Engineer: Which surface of the target, a FeoA domain protein from Actinomycetes, does this 81-residue minibinder cover?

The target sequence is MSTTTTEPTPLSLLRRGQRGRVTAVTEERGSQLARRLVDLGLEPGREVLVGRRAPLGDPTTYTVADYCLSLRRREAALVMVEVLA

The starting binder is GYEKLEIDGVELVIEPLSELTKVPIFRTGDSIWRIYLEGEPEPNFKPKNLTLLMDLDMPEEDFKLALSIFRKVIEEVKAQQ

This is the structural model for those sequences.
């Protein structure tokens, strides 16, 4: 059993090197954006590794499965995760 | 010059932004999106740090096509390992 946080946390709040498991993608900014994030691989159960932030502070790179996504903070904030160690 | 990439029998033309990079630029309608083959390695990243960068509010048909192409690029890179 790995150490995890039981409260959902927005992916945007995780720092470089942390891992999270997606629990949901919120629809507060529209269902289309949420669906697109899921289609890109950010579906419940997916493990995500937080990568580097761009020099201008946004976007951040996230490793998802065997590829990466470059997401802006406002996009990553919609992805709720269970923080992993 | 331009380089060609064949994925699943589909020929894609890579249009370089400059002579110094070979970053594919894709157009789907009025939308432009990119795949970075280079990037700073992250732990456990495979294959070689393919990174998708796109505007997530592009038209639906453009998004679906872009995503399908990206998935084919991933599979092609995996097949070369």
């Amino acid at each position: 059993m790995s150490t995890t946080t039981t409260e959902p946390t927005p992916l945007s709040l995780l720092r470089r090197g942390q891992r999270g498991r997606v629990t949901a993608v919120t629809e507060e900014r529209g269902s289309q954006l949420a669906r697109r994030l899921v289609d890109l691989g950010l579906e419940p159960g997916r493990e995500v590794l937080v990568g580097r932030r761009a020099p201008l502070g946004d976007p951040t790179t996230y490793t998802v499965a065997d590829y990466c996504l470059s997401l802006r903070r406002r996009e990553a904030a919609l992805v709720m995760v269970e923080v992993l160690a | 010059g331009y380089e060609k990439l064949e994925i699943d029998g589909v020929e894609l033309v890579i249009e370089p932004l400059s002579e110094l990079t070979k970053v594919p630029i894709f157009r789907t309608g009025d939308s432009i999106w990119r795949i970075y083959l280079e990037g700073e390695p992250e732990p456990n990243f495979k294959p070689k740090n393919l990174t998708l960068l796109m505007d997530l509010d592009m038209p639906e048909e453009d998004f679906k096509l872009a995503l399908s192409i990206f998935r084919k690029v991933i599979e092609e890179v995996k097949a070369q390992q």

Analyst: It covers an exposed strand and the helices beside it. A binder strand pairs with target Cys68 and Ser70, the following loop reaches target Leu33, Leu37 and Leu40, and a binder helix runs from target Arg36 to Tyr67. All structures and binding changes here come from computational prediction, without measurement.

Engineer: What happens when binder Pro43 goes to Ile, Thr51 to Tyr and Phe63 to Glu?

Analyst: Predicted affinity is far lower, and the binder cannot be placed reliably. Thr51 normally rests on target Cys68 and Ser70, and Phe63 on target Arg36, Asp39 and Leu40, while loop residue Pro43 has no lasting contact. Crowding the strand or replacing the ring with a charge could each be responsible.

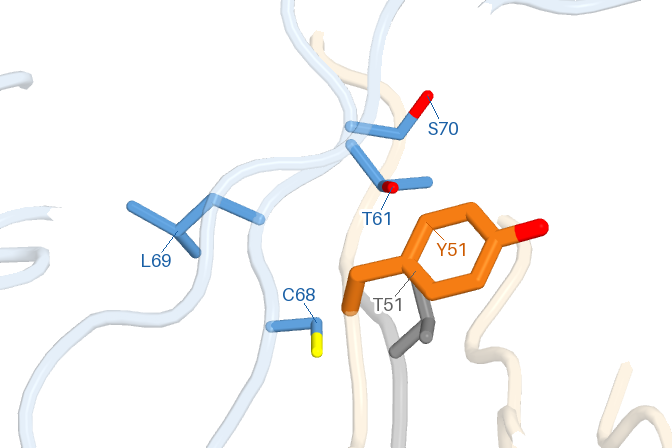
Binder Thr51 to Tyr, with the old side chain gray, the new one orange, and target Thr61, Cys68, Leu69 and Ser70 blue. Each close-up shows one of several predicted models, with close polar atoms joined by dashes; a bond that most other predictions lack is treated as absent in the text.

Engineer: And Leu53 to Glu, on the pairing strand?

Analyst: Predicted affinity is higher, so this becomes the parent, the design that further mutations build on. Either side chain lies against target Ser70, but binder Lys48 adds a backbone hydrogen bond to target Asp66, and Thr51 reaches target Leu69. Glutamate may suit its polar neighbor better.

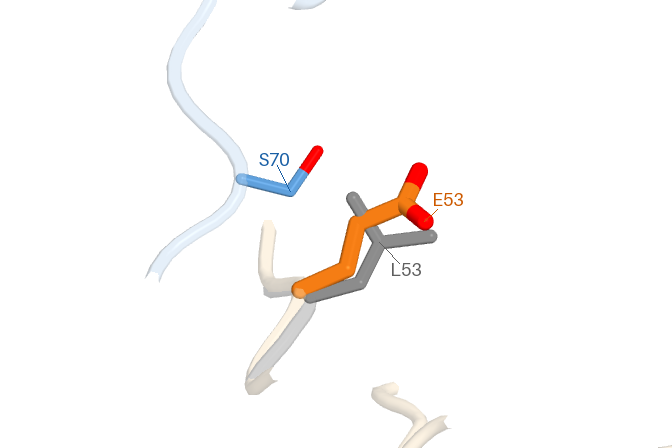
Binder Leu53 to Glu, beside target Ser70.

Engineer: What about Met54 to Leu, Met58 to Gln and Pro59 to Ser in the loop?

Analyst: The step is computed to be unfavorable, and the parent stays. Gln58 keeps the backbone hydrogen bond to target Arg36, which position 59 still only brushes, and Leu54 grazes target Leu40. Binder Asn49 gains contact with target Cys68, but contacts with target Asp66 and Leu69 are lost, suggesting a shifted strand.

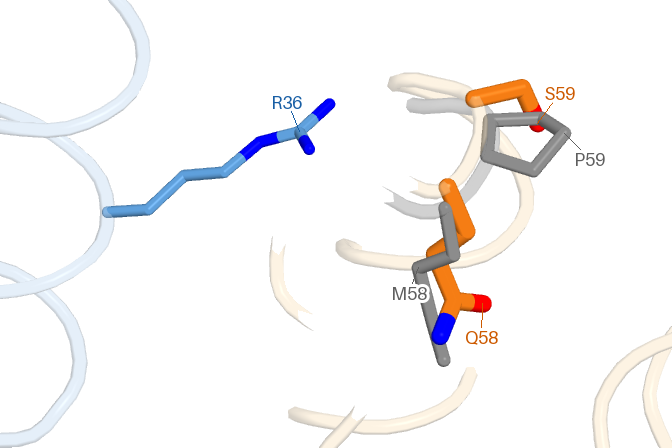
Binder Met58 to Gln and Pro59 to Ser, near target Arg36.

Engineer: How do Leu52 to Trp, Met58 to Gln and Leu67 to Tyr fare?

Analyst: They are computed to be strongly unfavorable, with no dependable bound arrangement. In the parent, Leu52 bonds to the target strand and leans on its Leu69, while Leu67 meets target Asp39. The larger rings may not fit, though no single mutation can be blamed.

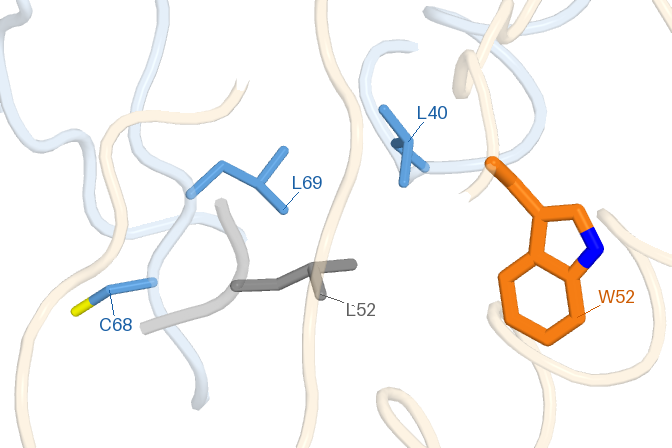
Binder Leu52 to Trp, overlaid on the parent's pose, with target Leu40, Cys68 and Leu69.

Engineer: And Leu50 to Arg, Leu52 to Val and Phe63 to Ile?

Analyst: Predicted affinity is much lower, and the binder's position becomes uncertain. Binder Leu50 and Leu52 supply backbone bonds to the target strand, and Phe63 covers the target helix, so both regions may be disturbed at once.

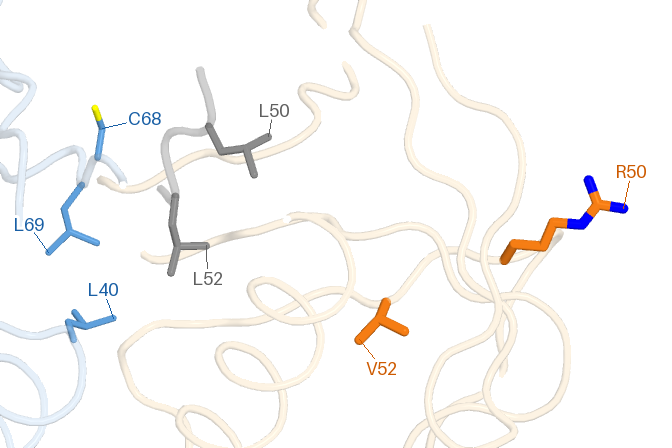
Binder Leu52 to Val and Leu50 to Arg, overlaid on the parent's pose, with target Leu40, Cys68 and Leu69.

Engineer: What does Met58 to Asp do alone?

Analyst: It is computed to be highly unfavorable, leaving no trustworthy placement. Met58 bonds to target Arg36 through its backbone, which aspartate could also do. Perhaps another acid between binder Asp57 and Glu60 distorts the loop.

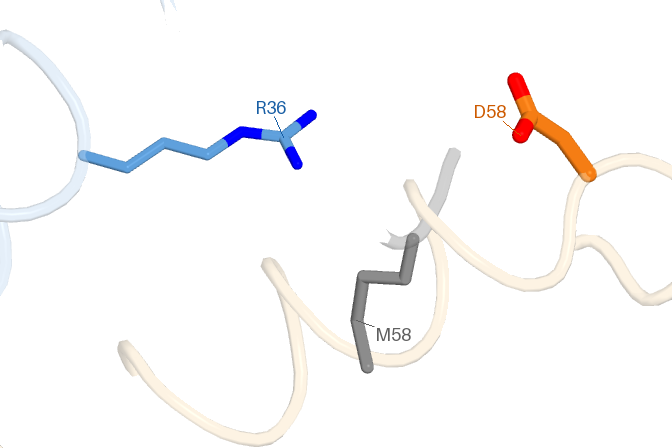
Binder Met58 to Asp, overlaid on the parent's pose, with target Arg36.

Engineer: And Leu56 to Arg in the same loop?

Analyst: Predicted affinity is lower. Arginine forms a salt bridge with target Glu75 and a hydrogen bond to the backbone of target Ser70, but gives up leucine's packing against target Leu37 and Leu40. The polar gains apparently cannot repay that hydrophobic loss.

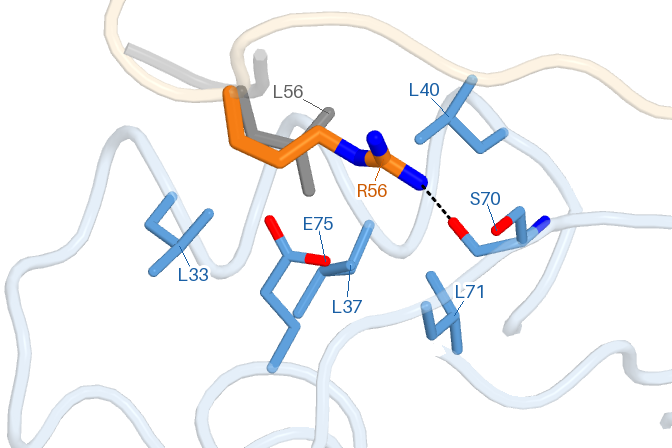
Binder Leu56 to Arg, among target Leu33, Leu37, Leu40, Ser70 and Glu75.

Engineer: What about Pro24 to Ala, in another binder strand?

Analyst: This is computed to be favorable and is carried forward. Neither residue holds onto the target. Binder Met54 gains packing on target Leu40, while some contacts with target Asp66 and Leu69 disappear. Alanine may make a more regular strand than proline, but the contacts offer no clear explanation.

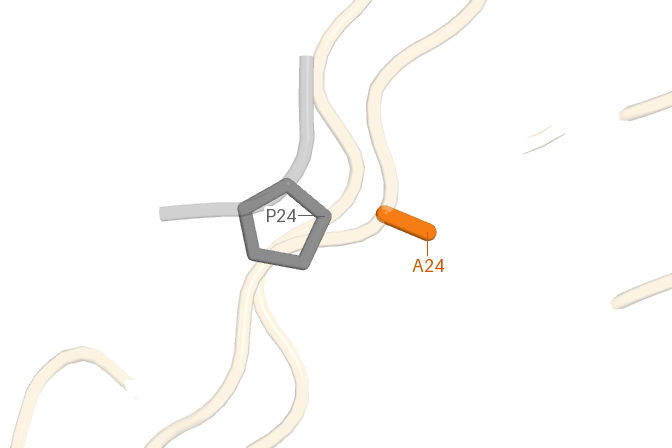
Binder Pro24 to Ala, with no target residue close enough to draw.

Engineer: And the strand mutation Glu38 to Gln?

Analyst: Predicted affinity is about the same, so the parent stands. Removing the charge breaks a salt bridge with target Arg52, which therefore seems to contribute little.

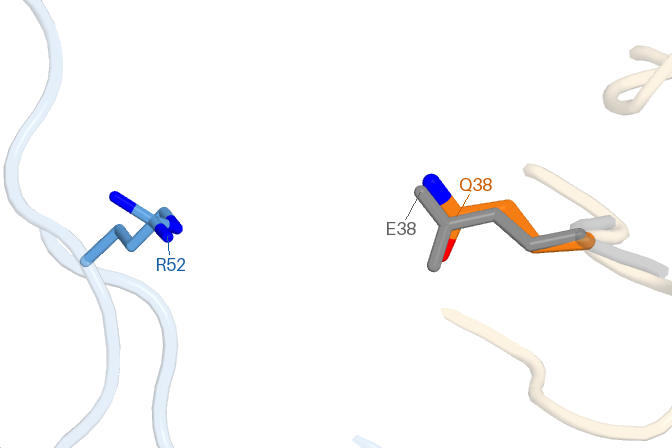
Binder Glu38 to Gln, with target Arg52.

Engineer: How does Leu50 to Tyr fare?

Analyst: It is computed to be unfavorable. The backbone hydrogen bond to target Cys68 survives, so the contacts do not reveal why the larger, more polar side chain costs anything.

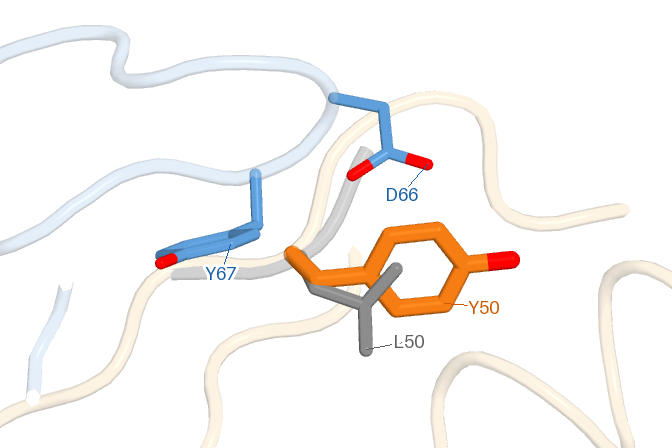
Binder Leu50 to Tyr, near target Asp66 and Tyr67.

Engineer: What about Leu20 to Asn, Met58 to Ala and Ile74 to Leu?

Analyst: Predicted affinity is higher, and all three enter the parent. Loop position 20 still has no stable contact, Ala58 keeps the backbone bond to target Arg36, and Leu74 on the helix meets target Tyr67 as isoleucine does. Binder Leu56 loses target Leu40 and Phe63 loses target Asp39, so the contacts neither explain the gain nor single out a mutation.

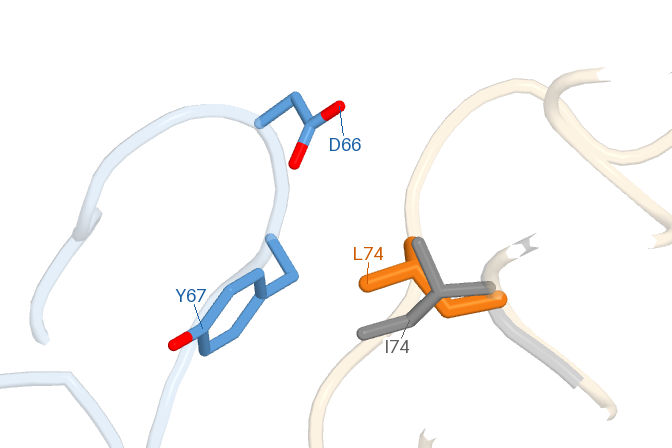
Binder Ile74 to Leu, beside target Asp66 and Tyr67.

Engineer: And Phe63 to Asp, on the helix?

Analyst: Predicted affinity is far lower. Aspartate makes a salt bridge with target Arg36, but the ring's packing on target Arg36 and Leu40 is gone. Binder Glu60 loses its own bridge to that arginine, and binder Leu67 and Arg71 let go of target Asp39. The ring probably helps seat the whole helix.

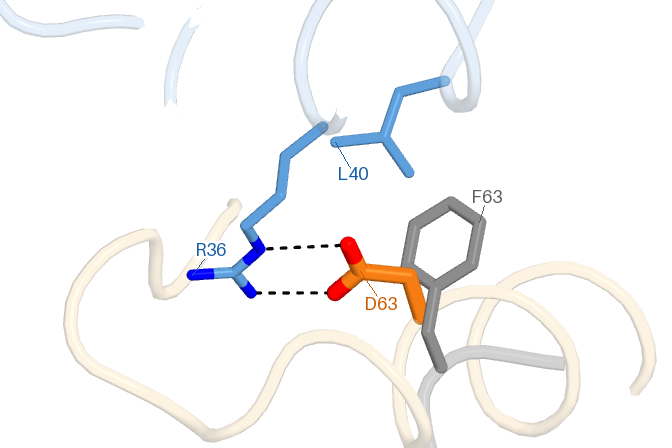
Binder Phe63 to Asp, with the parent overlaid on the new pose, near target Arg36 and Leu40.

Engineer: What about Leu67 to Phe, one turn along?

Analyst: That is computed to be unfavorable. Its packing moves from target Asp39 to Leu40, and binder Arg71 loses its hydrogen bond to the Asp39 backbone. The extra bulk may nudge the helix aside.

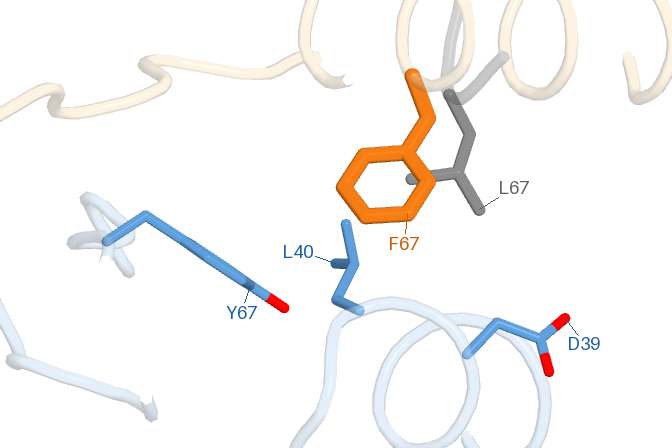
Binder Leu67 to Phe, with target Asp39, Leu40 and Tyr67.

Engineer: And the strand mutation Trp33 to Asn?

Analyst: Predicted affinity is higher, making this the new parent. Neither side chain engages the target, yet binder Thr51, Leu56 and Phe63 regain target Leu69, Leu40 and Asp39, respectively. Removing a bulky ring may let the binder settle differently.

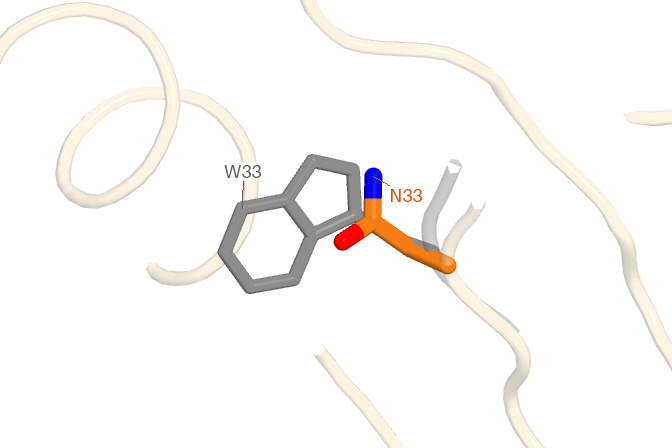
Binder Trp33 to Asn, with no target residue near enough to show.

Engineer: How about Lys22 to Met, also in a strand?

Analyst: It is computed to be roughly neutral and is not kept. Position 22 has no persistent target contact either way. A salt bridge between binder Asp57 and target Arg74 disappears at little apparent cost.

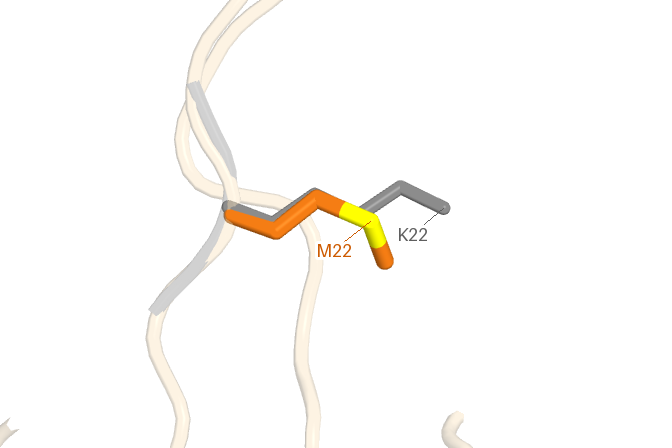
Binder Lys22 to Met, with no target residue within drawing range.

Engineer: What do Leu56 to Phe, Asp57 to Tyr and Phe63 to Ile do?

Analyst: Predicted affinity is much lower. Phe56 adds target Leu71 to its contacts. Tyr57 trades the salt bridge for hydrogen bonds to target Arg29 and Glu75, plus new packing. Ile63, however, keeps only target Arg36, and binder Leu67 slips from target Asp39 to Leu40. Losing the ring at 63 may outweigh the additions, but this step does not isolate it.

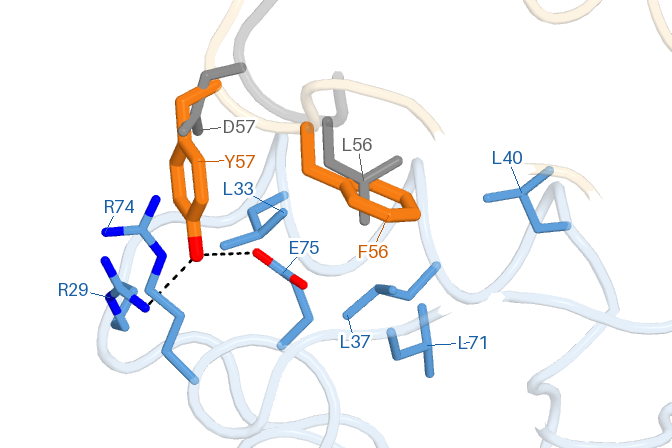
Binder Leu56 to Phe and Asp57 to Tyr, among target Arg29, Leu33, Leu71, Arg74 and Glu75.

Engineer: And Leu56 to Arg on the current parent?

Analyst: Again it is computed to be unfavorable. Arginine bonds to target Glu75 and Ser70 and now retains target Leu40, but loses target Leu37, while binder Asp57 parts from target Arg74. Both arginine variants suggest that this hydrophobic patch prefers leucine.

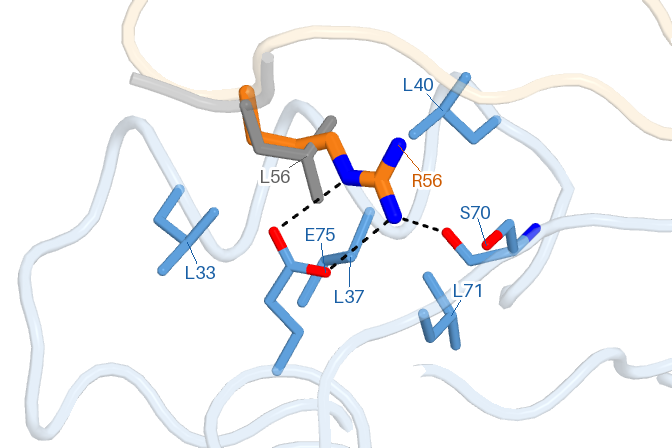
Binder Leu56 to Arg, with target Leu33, Leu37, Leu40, Ser70 and Glu75.

Engineer: What about Thr51 to Trp?

Analyst: Predicted affinity is far lower. Threonine fits against target Cys68, Leu69 and Ser70, whereas tryptophan holds only Cys68. The paired strands probably leave too little room for it.

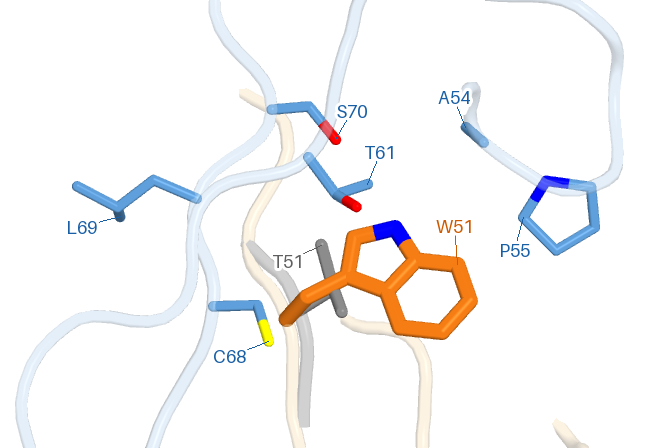
Binder Thr51 to Trp, near target Ala54, Pro55, Thr61, Cys68, Leu69 and Ser70.

Engineer: And Phe63 to Tyr?

Analyst: Predicted affinity is essentially unchanged, and phenylalanine stays. Tyrosine still lies on target Arg36 and adds hydrogen bonds to that residue's backbone and to target Asp39. Its packing on target Asp39 and Leu40 goes, as does that of binder Leu67 on Asp39, so gains and losses seem to balance.

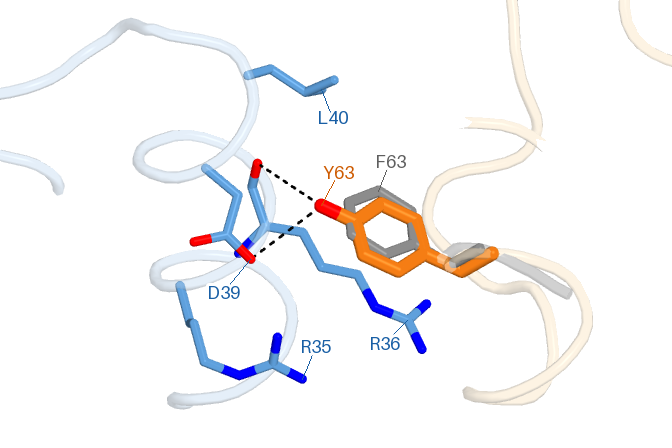
Binder Phe63 to Tyr, with target Arg35, Arg36, Asp39 and Leu40.

Engineer: Which design comes out best overall?

Analyst: The one carrying Leu20 to Asn, Pro24 to Ala, Trp33 to Asn, Leu53 to Glu, Met58 to Ala and Ile74 to Leu. Its predicted affinity is far higher than the starting binder's, and its interface is modelled with confidence.

Its sequence is GYEKLEIDGVELVIEPLSENTKVAIFRTGDSINRIYLEGEPEPNFKPKNLTLEMDLDAPEEDFKLALSIFRKVLEEVKAQQ

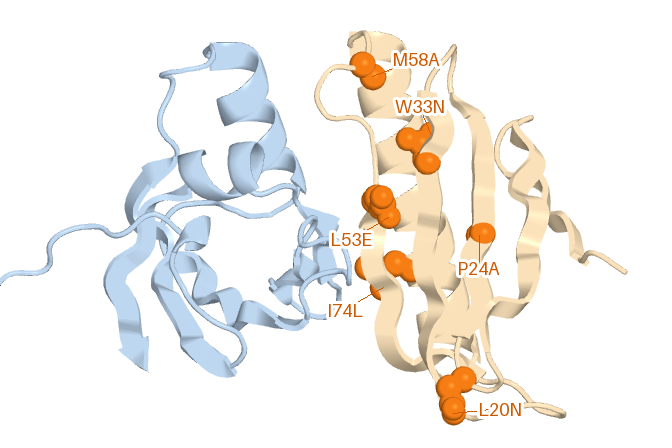
The whole final complex, with the target pale blue, the binder pale orange and side chains that differ from the start as orange spheres.

Engineer: So what does this target want from a binder?

Analyst: The predictions favor a strand whose Leu50 and Leu52 pair with the backbone of target Cys68 and Ser70, with compact threonine at 51 and glutamate at 53. In the binder loop, they favor Leu56 against the target's leucine patch, and accept methionine or alanine at 58. The binder helix does best with phenylalanine or tyrosine at 63 over target Arg36, and leucine at 67. Around these, binder Phe70 and Leu74 cover target Tyr67, Glu60 pairs with target Arg35 and Arg36, Arg71 bonds to target Asp39, and Lys78 pairs with target Asp66. Away from the interface, binder Ala24 and Asn33 are also favored.

The predictions argue against aspartate at binder positions 58 and 63, arginine at 56, and bulky rings at 50, 51 and 67. On this surface, a new salt bridge is not expected to make up for lost hydrophobic packing.